Researcher: The site on the enterobacterial arginine repressor poses a chemical problem: its strands expose greasy side chains and bare backbone, with charged and polar groups around the edges. How does a helical minibinder satisfy both?

The target is MRISRLSSEKEQRQLELCQQLISHKSYHSQEQLRCDLKQHGFEAISQSTVSRLLKLLGVIKLRNAKGQKIYALSPLSLPKPNAARSVSEMVISVEHNSEFVMVHTVAGYGKAIAKILDHHAMAEILGVVAGSSVVWIAPREIRKTAQVHSRIVRVLGLT

The starting binder is SMSEEELVKKIAEEVAEQLKEELGKKIPKLYKKLKKVVDKAAKKNPDKKDDLQEDLVDSIYKMGLKSKDLAIVIRILAEVFRNN

Modeller: Its third and fourth helices cover the target's Phe100, Val129 and Trp136, with polar contacts around them. Every structure here, and every gain, loss or tie, is calculated rather than measured.

Researcher: What do the binder mutations Glu54→Gln, Val57→Arg, Tyr61→Phe and Leu70→Phe do?

Modeller: Computed binding goes far down, leaving no reliable pose. Glu54 loses the charge that pairs with the target's Lys111, and arginine puts a charge where Val57 meets the target's Val129 and Trp136. Either could be costly.

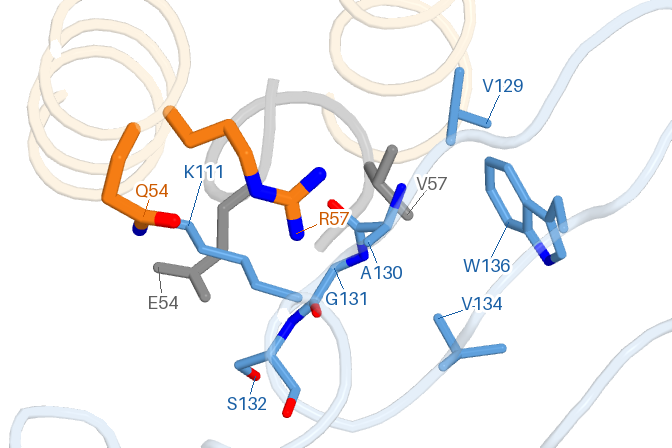
Glu54→Gln and Val57→Arg overlaid on the earlier pose near target Lys111 and Trp136, with old side chains gray, new ones orange and target residues blue. These views use one predicted model apiece and draw its polar contacts as dashes; the text goes by what most predictions agree on, which may be fewer bonds.

Researcher: And Glu54→Arg, Val57→Ala, Tyr61→Ala and Ala78→Lys?

Modeller: This design is predicted to bind much worse and has no dependable placement. Arg54 might repel the target's Lys111, alanine removes the ring resting on its Met102, Val134 and Trp136, and lysine may crowd its Leu126 and Gly127.

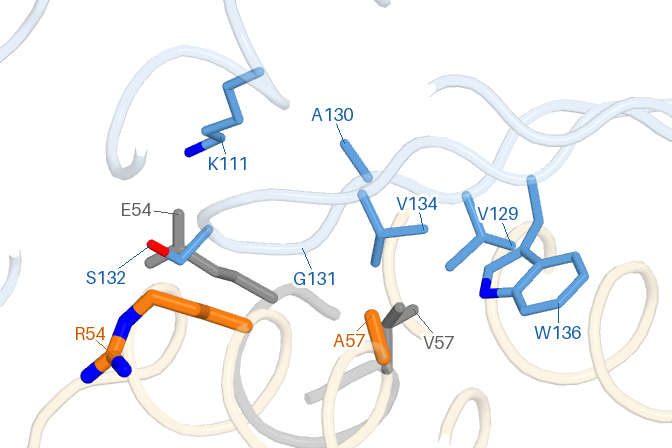
Val57→Ala and Glu54→Arg beside target Lys111, Val129 and Trp136.

Researcher: What about Val57→Ile, Ile60→Met, Tyr61→Phe and Arg75→Lys?

Modeller: The design is far inferior by the score, with its pose unresolved. Each swap is conservative, but three reshape side chains touching the target's Trp136, which suggests that shape matters there. The fourth replaces an arginine hydrogen-bonded to the target backbone at Pro139 and Arg140.

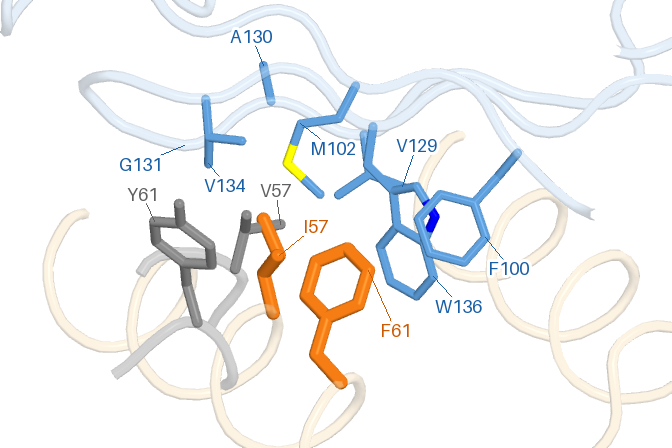
Val57→Ile and Tyr61→Phe near target Met102, Val129 and Trp136.

Researcher: Suppose we take Val57→Ala, Arg75→Met, Ala78→Gly and Glu79→Val.

Modeller: Computed binding is about unchanged, so the starting design remains the current lead. Ala57, Met75 and Gly78 only graze the target, while Val79 meets its Leu126 as glutamate does. Arg75's hydrogen bonds disappear, as does binder Ser67's bond to target Asn97. These losses leave the tie unexplained, but a small residue at 57 can evidently be tolerated.

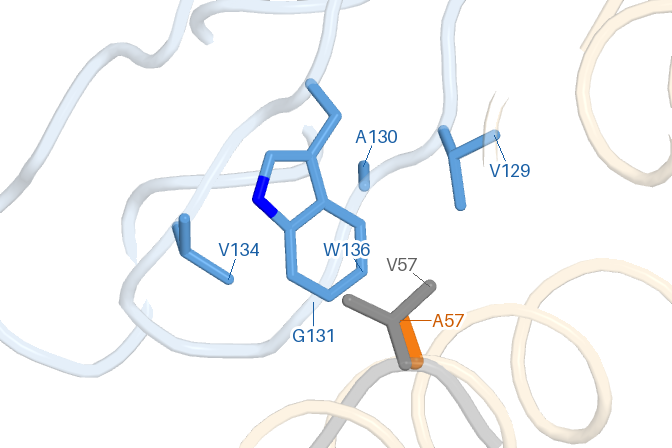
Val57→Ala facing target Val129, Ala130, Gly131 and Trp136.

Researcher: How do Val57→Leu, Leu70→Tyr, Ile74→Trp and Leu77→Tyr fare?

Modeller: By the model, this design is much less likely to bind. All four original residues touch the target's Trp136, and every replacement is larger. Overcrowding is plausible, though there is no trustworthy pose to confirm it.

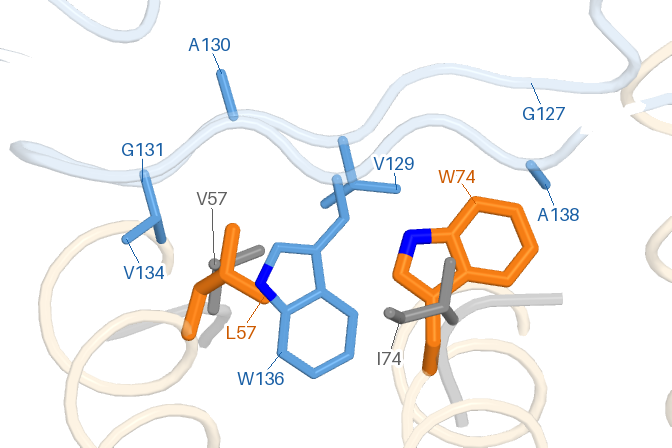
Val57→Leu and Ile74→Trp around target Val129, Trp136 and Ala138.

Researcher: What happens with Ile60→Phe, Tyr61→Pro, Leu77→Lys and Phe81→Val?

Modeller: Computed binding falls sharply, and no clear complex emerges. Proline removes Tyr61's ring and may distort the third helix. Lysine brings a charge to where Leu77 covers the target's nonpolar Val129 and Trp136.

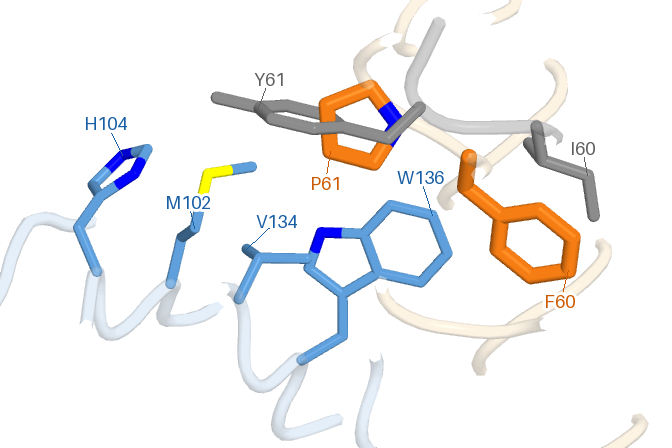
Tyr61→Pro and Ile60→Phe overlaid on the earlier pose near target Met102, Val134 and Trp136.

Researcher: And Gln53→Ile, Val57→Leu, Glu79→Phe and Phe81→Asn?

Modeller: The design is predicted to bind far worse, without a settled pose. Gln53 hydrogen-bonds to the backbone of target Ala130, which an isoleucine side chain cannot do. Asparagine also replaces a greasy contact with target Val129, so several causes are possible.

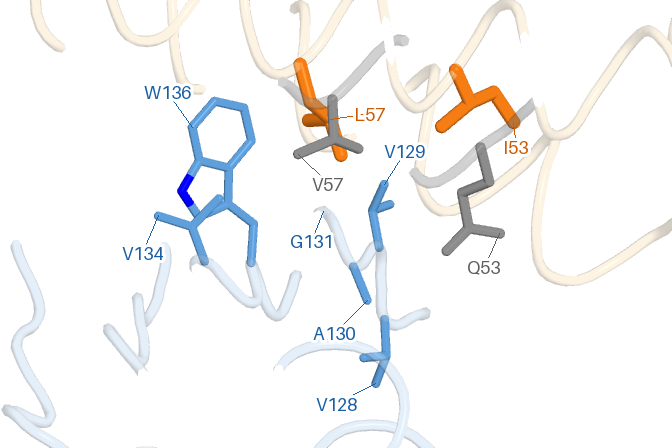
Val57→Leu and Gln53→Ile beside target Val129, Ala130 and Trp136.

Researcher: What comes of Leu19→Arg, Lys48→Ile, Ser67→Glu and Ala78→Val?

Modeller: This design is predicted to bind better, and all four mutations carry forward in the current lead. Alanine at 78 reaches only the target's Leu126 and Gly127, whereas valine also reaches Val128 and Val129, perhaps filling spare room. Glu67 keeps the hydrogen bond to target Asn97, and positions 19 and 48 make no lasting target contact. Binder Ile74 lets go of target Ala138, and binder Glu79 of target Leu126. Valine is an appealing explanation, but its effect is not isolated.

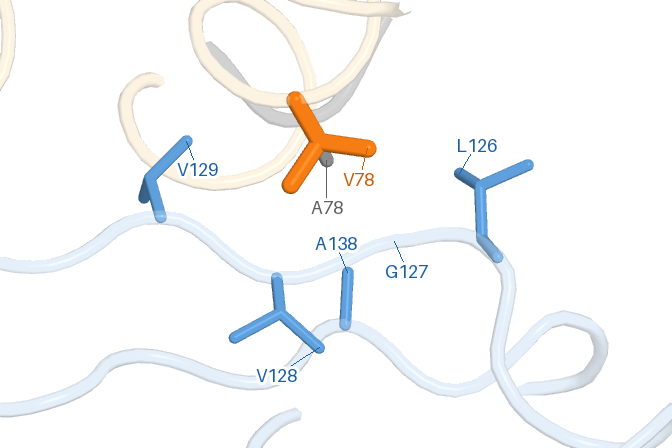
Ala78→Val against target Leu126, Gly127, Val128 and Val129.

Researcher: From there, what about Val57→Asp, Tyr61→Glu, Leu77→Ile and Arg82→Leu?

Modeller: Against the current lead, the design is far inferior by the score and lacks a credible pose. Two carboxylates replace side chains lying on the target's Trp136, where shedding their water would probably be expensive. Arg82's hydrogen bond to the backbone of target Leu126 is also forfeited.

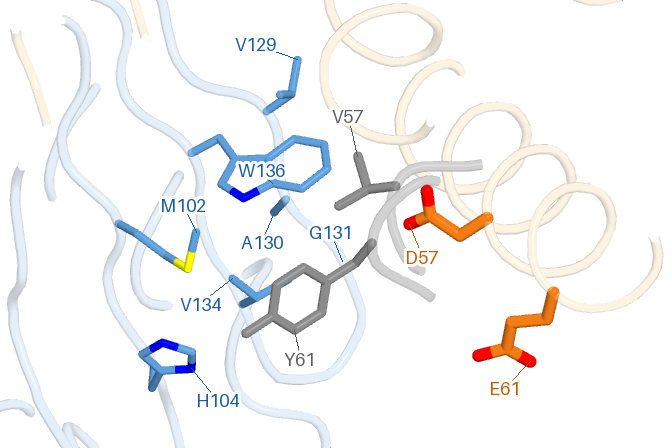
Val57→Asp and Tyr61→Glu overlaid on the earlier pose near target Met102, Val129 and Trp136.

Researcher: And Glu54→Ser, Ile60→Tyr, Glu67→Gln and Lys68→Arg?

Modeller: The design is about level by the score, and the current lead stays. Ser54 gives up the salt bridge to target Lys111, so that pair seems dispensable here. Tyr60 still rests on target Trp136, Gln67 still bonds to target Asn97, and position 68 still just brushes target Glu99. Binder Tyr61 loses target Met102, and binder Arg75 loses its bond to target Arg140.

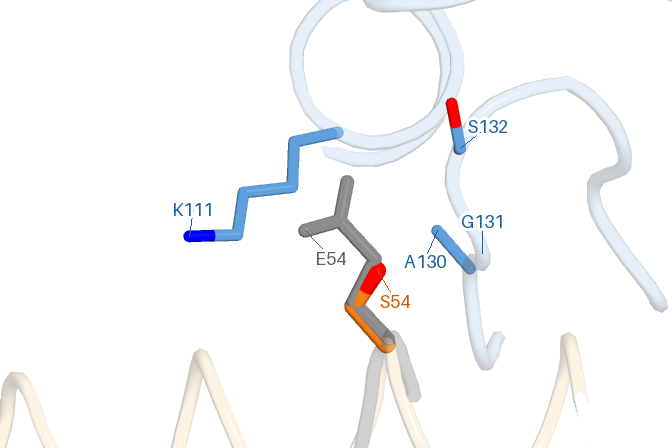
Glu54→Ser near target Lys111, Gly131 and Ser132.

Researcher: What do Val57→Leu, Ile60→Met, Lys68→Asn and Val78→Met give?

Modeller: A design much less likely to bind, by the model, with no firm placement. Val57 and Val78 both lie close against the target strand around Val129, and longer side chains may push the helices away from it.

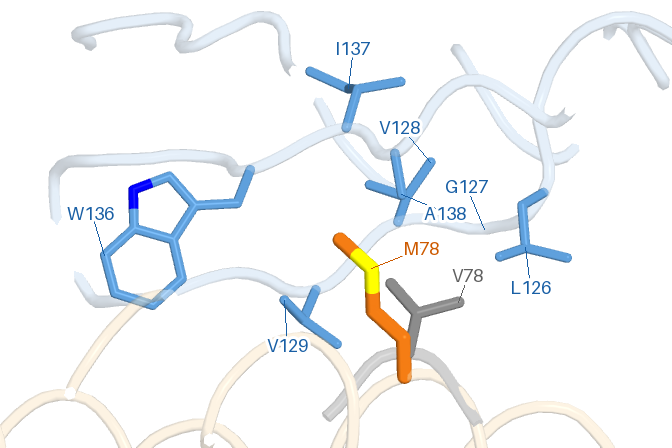
Val78→Met overlaid on the earlier pose beside target Leu126, Gly127, Val128 and Val129.

Researcher: How about Gln53→Leu, Asp58→Thr, Glu67→Leu and Arg82→Val?

Modeller: Computed binding goes steeply down, and the pose is uncertain. All four original side chains make hydrogen bonds, respectively to the target's Ala130, Ser132, Asn97 and Leu126. Three replacements cannot do so, and threonine may not reproduce Asp58's hold on both the backbone and side chain of Ser132.

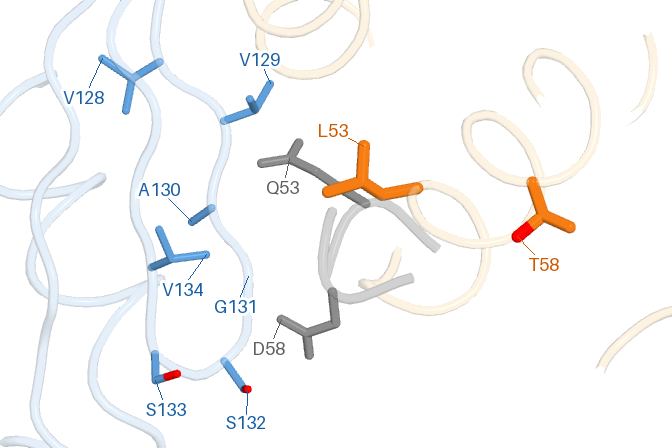
Asp58→Thr and Gln53→Leu overlaid on the earlier pose near target Ala130, Gly131 and Ser132.

Researcher: And Glu54→Ile, Asp58→Ser, Ile74→Met and Arg75→Glu?

Modeller: This one is predicted to bind much worse, with no convincing pose. Since Glu54 and Arg75 are each replaced in designs that tie, suspicion falls partly on losing Asp58's bonds to target Ser132 or Ile74's fit against target Phe100 and Trp136. Glutamate at 75 might also sit poorly beside backbone carbonyls.

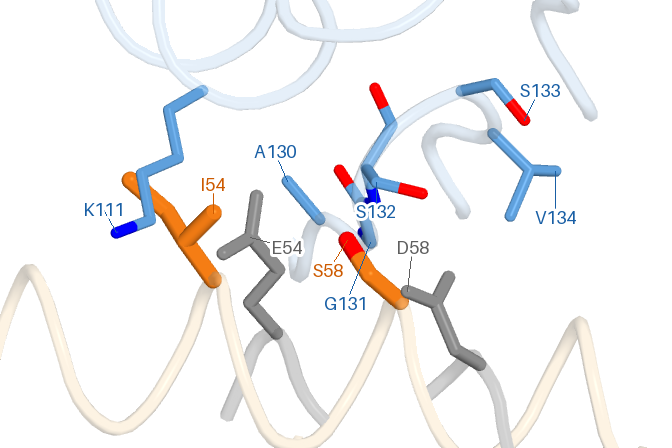
Glu54→Ile and Asp58→Ser overlaid on the earlier pose near target Lys111, Gly131 and Ser132.

Researcher: What follows from Lys35→Glu, Gln53→Ala, Tyr61→Asn and Leu70→Met?

Modeller: The design is inferior by the score. Ala53 loses the hydrogen bond to target Ala130, and Asn61 keeps target Trp136 but not Met102 or Val134. Met70 retains leucine's partners, while position 35 has no stable target contact. Binder Leu77 and Phe81 slip off target Val129, and Glu67 loses its bond to target Asn97. The thinner interface probably accounts for the decline.

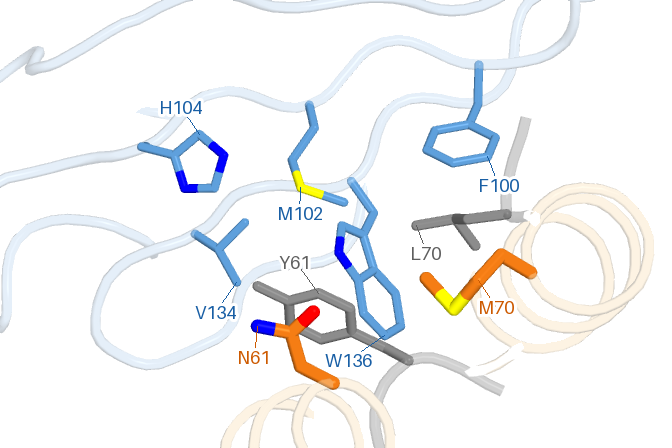
Tyr61→Asn and Leu70→Met near target Phe100, Met102, Val134 and Trp136.

Researcher: What about Glu4→Ile, Glu22→Gly, Leu34→Ile and Val37→Ile?

Modeller: Computed binding goes up, and this becomes the current lead. None of these positions touches the target consistently, before or after. Binder Glu54 even loses its salt bridge to target Lys111, while Leu77 leaves target Trp136 and Phe81 leaves target Val129. The contacts do not explain the gain, though a change in how the binder's helices settle is conceivable.

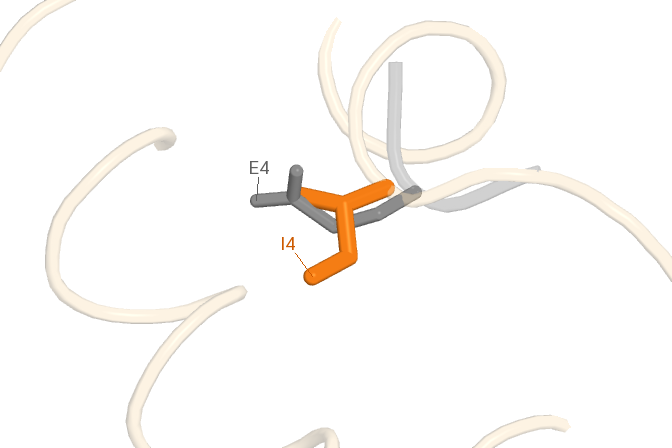
Glu4→Ile with the old binder overlaid on the new pose and no target residue close enough to draw.

Researcher: Which design is best overall?

Modeller: That one, which is predicted to bind far better than the start and has a confidently modelled interface. It combines Leu19→Arg, Lys48→Ile, Ser67→Glu and Ala78→Val with Glu4→Ile, Glu22→Gly, Leu34→Ile and Val37→Ile.

Its sequence is SMSIEELVKKIAEEVAEQRKEGLGKKIPKLYKKIKKIVDKAAKKNPDIKDDLQEDLVDSIYKMGLKEKDLAIVIRILVEVFRNN

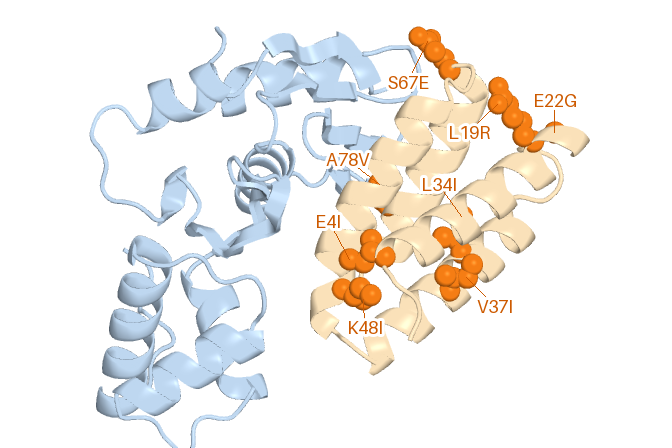
The final complex, with the target pale blue, the binder pale orange and side chains that differ from the start as orange spheres.

Researcher: So what does this target want from a binder?

Modeller: The predictions favor a close-fitting nonpolar center. Binder Val57, Ile60, Tyr61, Leu70 and Ile74 surround the target's Trp136, while Leu77 and Val78 cover its Val129. Position 57 appears to suit valine or alanine, 61 tyrosine, and 78 nothing larger than valine, while 60 can accept tyrosine.

Around that center, they favor hydrogen bonds from binder Gln53 to target Ala130, Asp58 to target Ser132, and a polar residue at 67 to target Asn97. Binder Arg75 bonds to target backbone but seems replaceable. In the best design, binder Asp51, Glu54 and Asp55 form salt bridges with the basic patch of target Lys61, Arg63 and Lys69.

Because the mutations come in groups, these preferences are inferences. The predictions argue against charges in the center, extra bulk at 57 or 78, proline within the contacting helix, and stripping away the rim's hydrogen bonds.